Substitutions in a helical minibinder against CheW

The target was the chemotaxis protein CheW from Sphingomonadaceae, an adaptor that couples chemoreceptors to the kinase CheA. The site comprised largely nonpolar strand residues and neighbouring loops, with several polar and charged side chains among them.

Target sequence: MTHLYLIAQVAGRAVAIDSDQVESVVDIGEVTQVPLASRHIRGLAALRSRVVTVVDTHTALGLDSASQAKRAVITLVEGHHYALLVDALDDVAPFELLPLAGGVALDAAWRRAGRGIVERDGEPILAIDLASLVPGYSGALN

Starting binder, with 67 residues and three helices: GIAELLRKLAKIFERYAKRIEKGSSKEEVEEMEREVEDEILRHPDKDEREEVMKMVRLIFKIYRENN

The two are predicted to dock like this:
Amino acid sequence: MTHLYLIAQVAGRAVAIDSDQVESVVDIGEVTQVPLASRHIRGLAALRSRVVTVVDTHTALGLDSASQAKRAVITLVEGHHYALLVDALDDVAPFELLPLAGGVALDAAWRRAGRGIVERDGEPILAIDLASLVPGYSGALN
Amino acid sequence: GIAELLRKLAKIFERYAKRIEKGSSKEEVEEMEREVEDEILRHPDKDEREEVMKMVRLIFKIYRENN
């Protein structure tokens, strides 16, 4: 069964995001830094009449921070809006979600985030669960 | 609006930032939390107060759970 996925770039790598997790795509402006925040949190931003928590997706996946990223995918997790920064957005297209192949070596952050694989022109792209990247998600904070 | 409120909170966060970077005490975190919440409560728009307060309380809750 196919479903719509948003293909984004994070640290030079394509990732697939189930469109069901995507409330919107925006550019994030001014970010208010919070000194208590974990290393995964850039801070808070106003988005019209909402506050979003801006997540450094690179850091949440165990990579070096991409301090210039402004494009974000907005998702709702446990009643709170999060903006997950991405380097670029490629396309929205239908894919079939395939299971992760046995023997694929992923570090812990990518294993926690991974849902499976989608194939684009024979290229495997990791499908990730955005909820696993946010600090309020119980599975992500333990 | 919310952006204006967040800018006021940013000033509070900046005052505490250097003290917290070296390792915060429980008292310093509680002091910052009270000051931030007091600023939110002075904001005139009820819906904006509730939206910002919800997020700020989440941030402090997460901090306590990790410390």

All structures and binding outcomes described here were predicted by computer, and none was measured. Each variant was made from, and compared with, the working design, meaning the best design up to that point. Substitutions were carried forward only where stated.

1. With L6K and F13W, both in helix 1, the modelled interaction became much weaker. Binder Leu6 had rested against target Leu44, Ala45 and Ala46, and Phe13 against target Thr32, Val34 and Pro35. The variant could not be placed reliably. A charge on the first patch or a larger ring on the second could have been responsible.

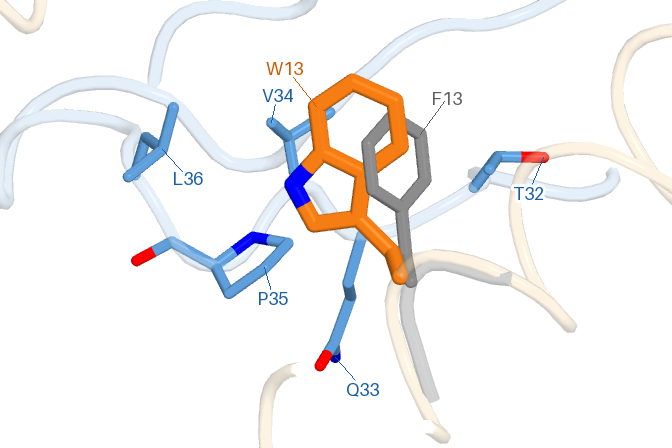
F13W laid onto the earlier design's pose, with the old side chain gray, the new one orange and target Thr32 to Leu36 blue. Each close-up shows one of several predicted models, with close polar atoms joined by dashes; some don't hold up in repeat predictions, and the text doesn't count them.

2. The variant carrying F13I and I62L came out behind in the prediction. Its binding arrangement was uncertain. Losing the aromatic ring beside target Val34 and Pro35 may have mattered, but so may reshaping binder residue 62, which had met target Pro135 from helix 3.

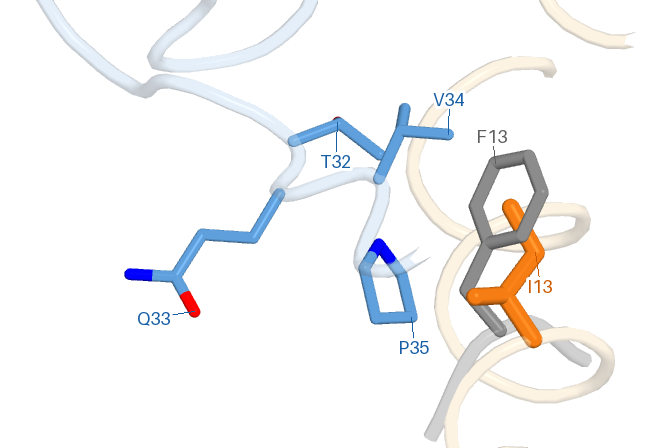
F13I beside target Thr32 to Pro35.

3. A3V and R7Y in helix 1 made binding less likely, by the model. Binder Ala3 had only grazed target Ala46, whereas Arg7 had formed a salt bridge with target Glu30. Tyrosine could not supply that charge, a plausible cost, although no dependable complex was obtained.

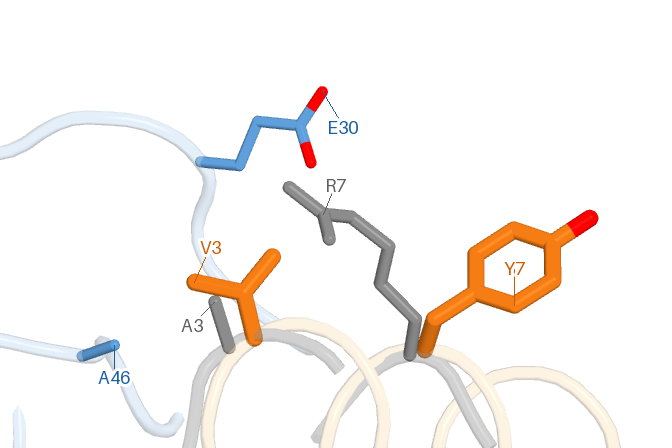
R7Y and A3V with target Glu30 and Ala46.

4. A3Y and L58N left predicted binding about the same. Binder Tyr3 hydrogen-bonded to the backbone of target Ala46, and Asn58 in helix 3 to target Tyr82. Binder Leu6 and Met55, however, lost target Leu44, so the polar gains may have been offset by poorer packing. Neither substitution was kept.

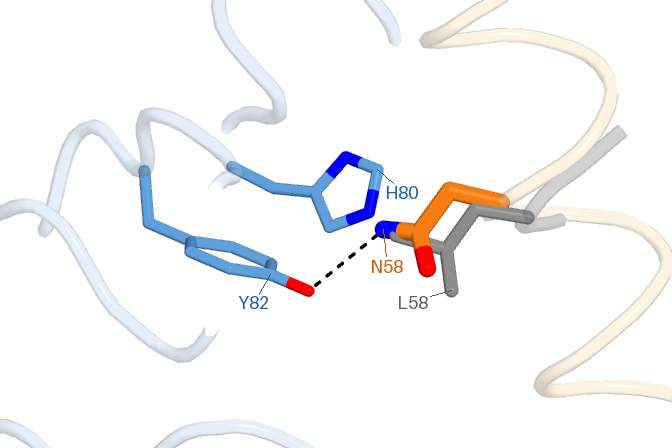
L58N with target His80 and Tyr82.

5. E51D and I62E in helix 3 strengthened the modelled interaction, and both entered the working design. The shorter Asp51 still touched target Val51 but gave up a hydrogen bond to its backbone and contact with target Arg50. Binder Glu62 stayed against target Pro135 and added a hydrogen bond to the Gly136 backbone. That bond, unavailable to an isoleucine side chain, may have helped, although neither substitution was tested alone.

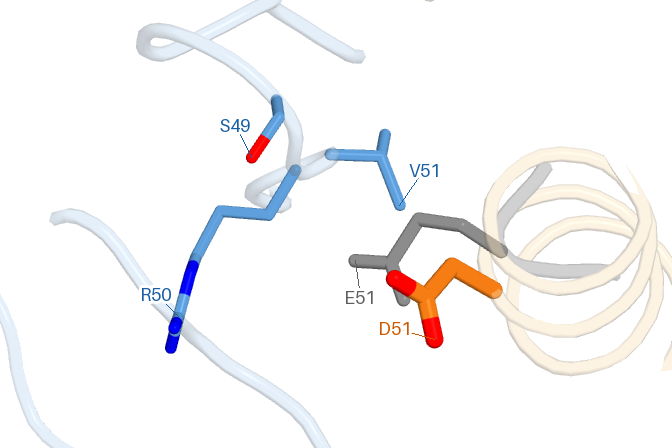
E51D with target Ser49, Arg50 and Val51.

6. Combining L6S with E33V put the design far behind in the prediction. No reliable placement emerged. Binder Glu33 in helix 2 had made no lasting target contact, whereas Leu6 had covered target Leu44 to Ala46 and Val51. A small polar serine probably suited that nonpolar patch poorly.

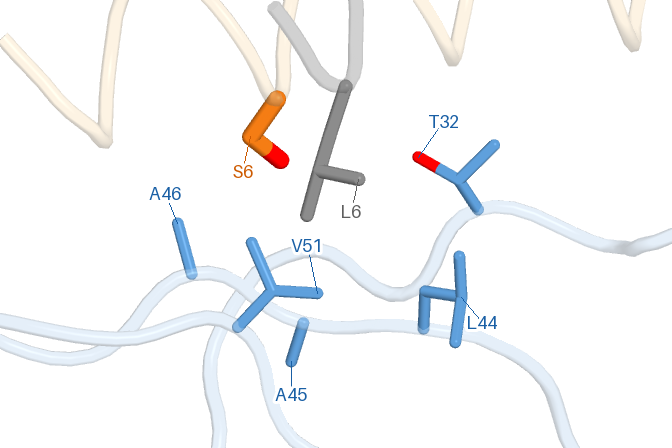
L6S with target Thr32, Leu44 to Ala46 and Val51.

7. By the model, the variant with D51F and K61Q was much less likely to bind. Binder Phe51 only skimmed target Ser49, Arg50 and Val51, and binder Ile2 lost target Val51. Residue 61, also in helix 3, had no consistent partner before or after. The ring apparently found no useful seat where the small acid had been.

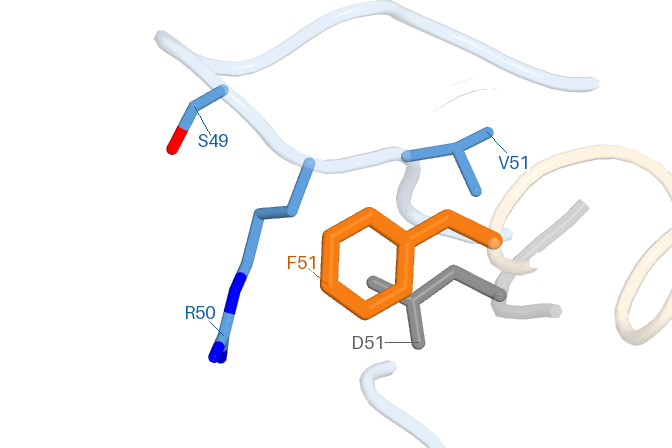
D51F beside target Ser49 to Val51.

8. The modelled interaction weakened sharply with D51V and E62F. The binder's new valine contacted target Arg50 and Val51, and Phe62 lay against target Pro135 and Gly136 without the backbone hydrogen bond. Binder Met55 shifted from target Thr53 and His80 to Val51 and Val52. Nonpolar contact seemed a poor replacement for the two carboxylates.

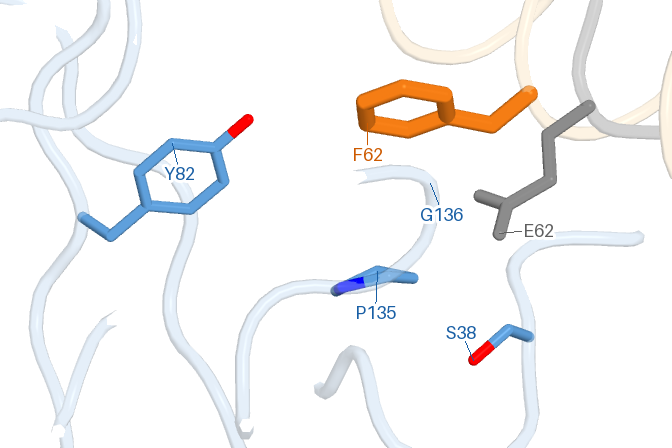
E62F with target Ser38, Tyr82, Pro135 and Gly136.

9. L6S paired with F13Y came out far behind in the prediction. The complex was too uncertain to assign contacts. Serine again removed the leucine that had covered target Leu44 to Ala46, while tyrosine added a hydroxyl to the ring facing target Val34 and Pro35. Their costs could not be separated.

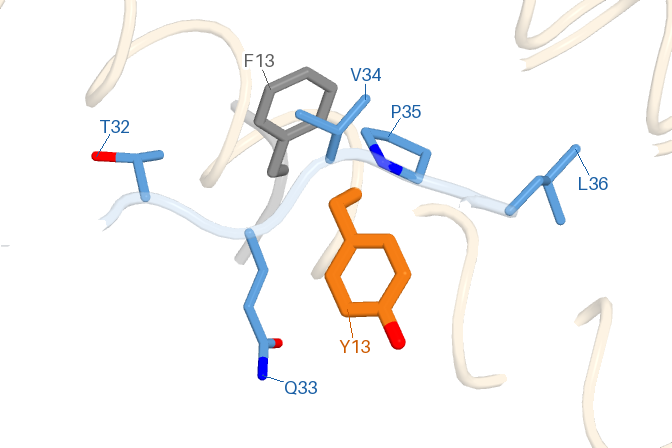
F13Y beside target Thr32 to Leu36.

10. F13L and A17Y in helix 1 gave a weaker modelled interaction. Binder Leu13 retained target Val34 and Pro35 but no longer reached Thr32, while Tyr17 leaned on target Pro35, which alanine had only brushed. The added contact may not have made up for the smaller side chain at position 13.

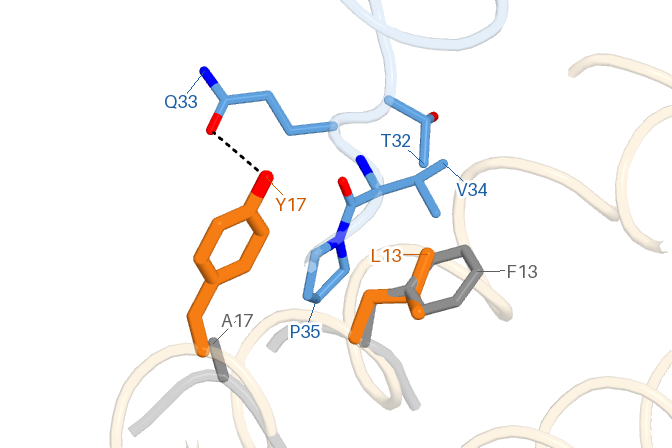
F13L and A17Y with target Thr32 to Pro35.

11. With L6Y and V52Y, binding became far less likely, by the model. Binder Leu6 and Val52, from helices 1 and 3, had both touched target Val51. Two large rings may have crowded this spot, but there was no trustworthy structure to confirm it.

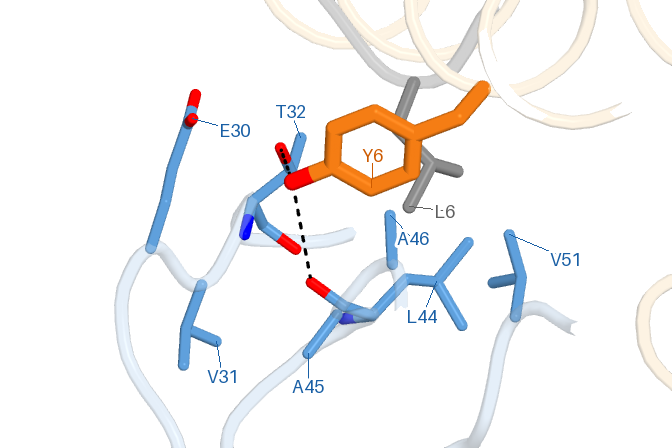
L6Y with target Glu30 to Thr32, Leu44 to Ala46 and Val51.

12. The variant with I20L and K54S came out ahead in the prediction and became the working design. Leu20 in helix 1 met target Leu36, as isoleucine had. Ser54 in helix 3 scarcely reached target His80, the lysine's former partner, and binder Met32 lost target Leu36. These contacts did not explain the gain.

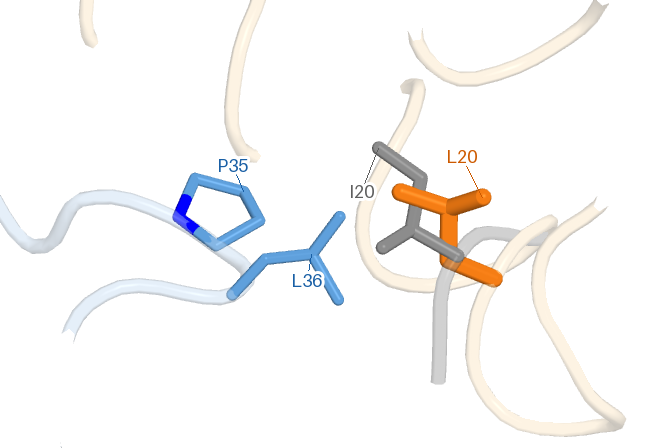
I20L with target Pro35 and Leu36.

13. L6V and M55G weakened the modelled interaction. Binder Val6 touched only target Thr32, losing both the backbone hydrogen bond to it and leucine's packing on the strands. Gly55 in helix 3 had no side chain to span target Val51, Thr53 and His80. Both changes probably left nonpolar surface less well covered.

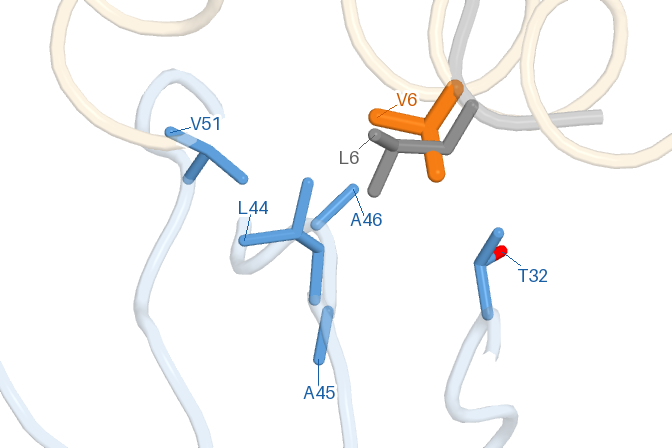
L6V with target Thr32, Leu44 to Ala46 and Val51.

14. I59L and Y63G in helix 3 made the design more likely to bind, by the model, and both were retained. Binder Leu59 kept target Leu44 but lost Val34 and Ala37, and Gly63 hardly reached target Leu36. Elsewhere, binder Ala10 met target Thr32, and binder Asn66 hydrogen-bonded to target Ser38. Removing the ring may have let the binder settle against this loop.

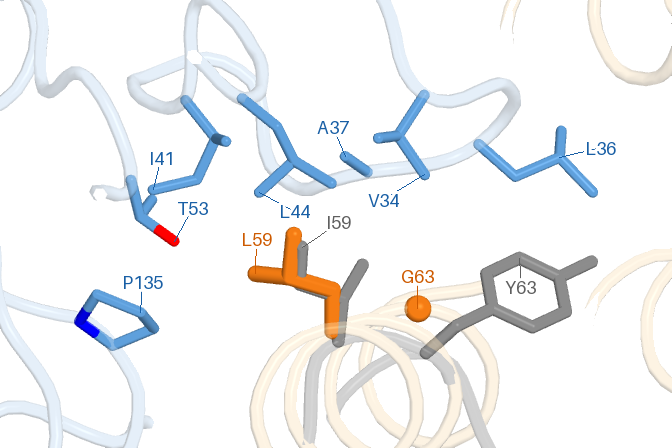
I59L and Y63G with target Val34, Leu36, Ala37 and Leu44.

15. The modelled interaction grew stronger with L20F and E28L, which were carried forward. Binder Phe20 reached target Pro35 as well as Leu36, although binder Val29 lost the latter. Residue 28 in helix 2 had no persistent target contact in either form. Aromatic packing against proline was a plausible benefit, but an indirect contribution from Leu28 remained possible.

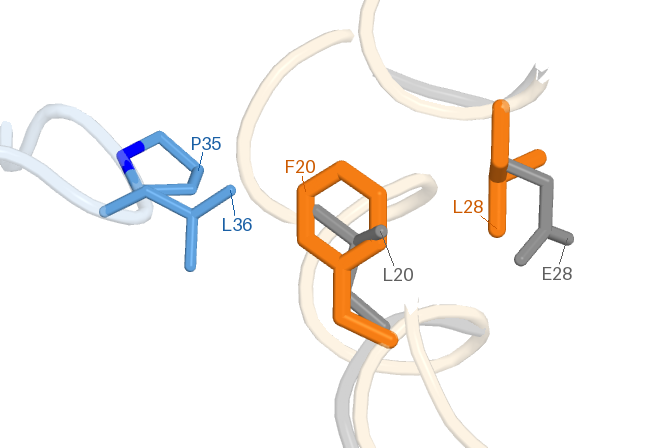
L20F and E28L with target Pro35 and Leu36.

16. M32L and G63F left the design far behind in the prediction. Leu32 in helix 2 nearly lost methionine's contact with target Pro35, whereas binder Phe63 spread across target Val34 to Ala37. Added contact thus did not ensure a gain. Bulk at position 63 may have hindered seating, consistent with variant 14, though the change at 32 could also have contributed.

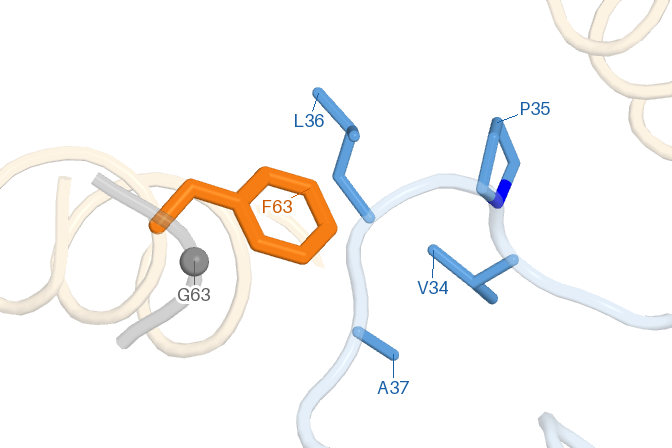
G63F beside target Val34 to Ala37.

17. A10L and S54T produced a much weaker modelled interaction. Leu10 in helix 1 still met target Thr32, and binder Thr54 remained marginal to target His80. However, binder Leu6 lost its backbone hydrogen bond to target Thr32, and Asp51 lost its packing and backbone hydrogen bond with target Val51, both present in the working design. The larger residue at 10 may have wedged the surfaces apart.

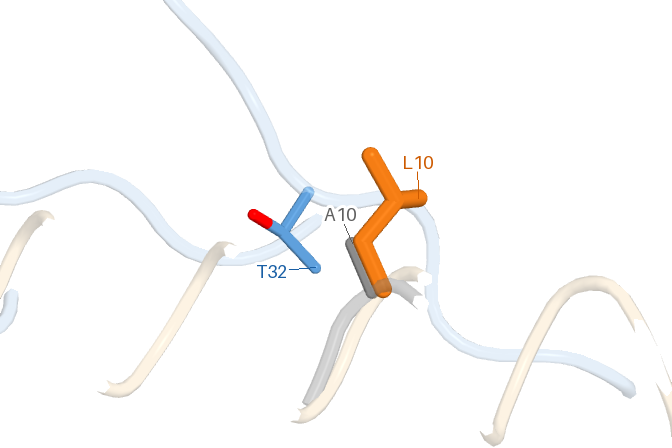
A10L with target Thr32.

The best design overall was variant 15, which came out far ahead of the start in the prediction and had a confidently modelled interface. It differed from the start by I20F, E28L, E51D, K54S, I59L, I62E and Y63G.

Final sequence: GIAELLRKLAKIFERYAKRFEKGSSKELVEEMEREVEDEILRHPDKDEREDVMSMVRLLFKEGRENN

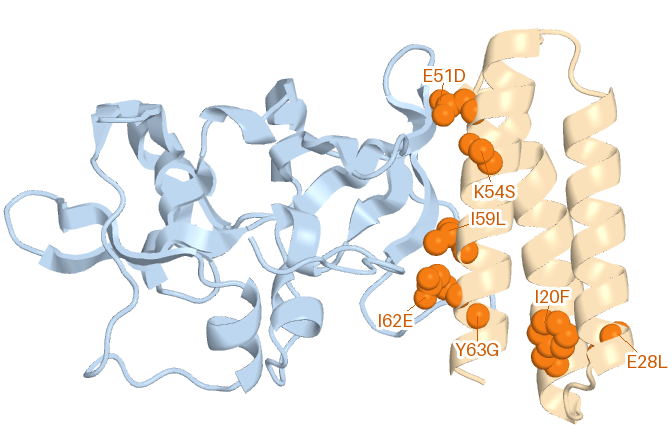
The final complex, with the target pale blue, the binder pale orange and side chains that differ from the start as orange spheres.

The predictions favored a closely fitted nonpolar centre, although paired substitutions made each positional preference an inference. Binder Ile2 and Leu6 covered the target patch around Ala46 and Val51, and every variant replacing Leu6 fell behind. The same held for binder Phe13, which with Phe20 and Met32 covered the target loop from Thr32 to Leu36. From helix 3, nonpolar Val52, Met55, Leu58 and Leu59 together met target Leu44, Val51 to Thr53 and His80.

Around this centre, the predictions favored polar partners: binder Arg7 for target Glu30, Asp51 and Glu62 for the target backbone at Val51 and Gly136, and Asn66 for target Ser38. Small side chains were preferred at binder positions 10, 54 and 63. The changes to avoid, by the model, were altering the size or polarity of Leu6 or Phe13, removing the Met55 side chain, exchanging the acids at 51 and 62 for nonpolar residues, and adding bulk at 10 or 63.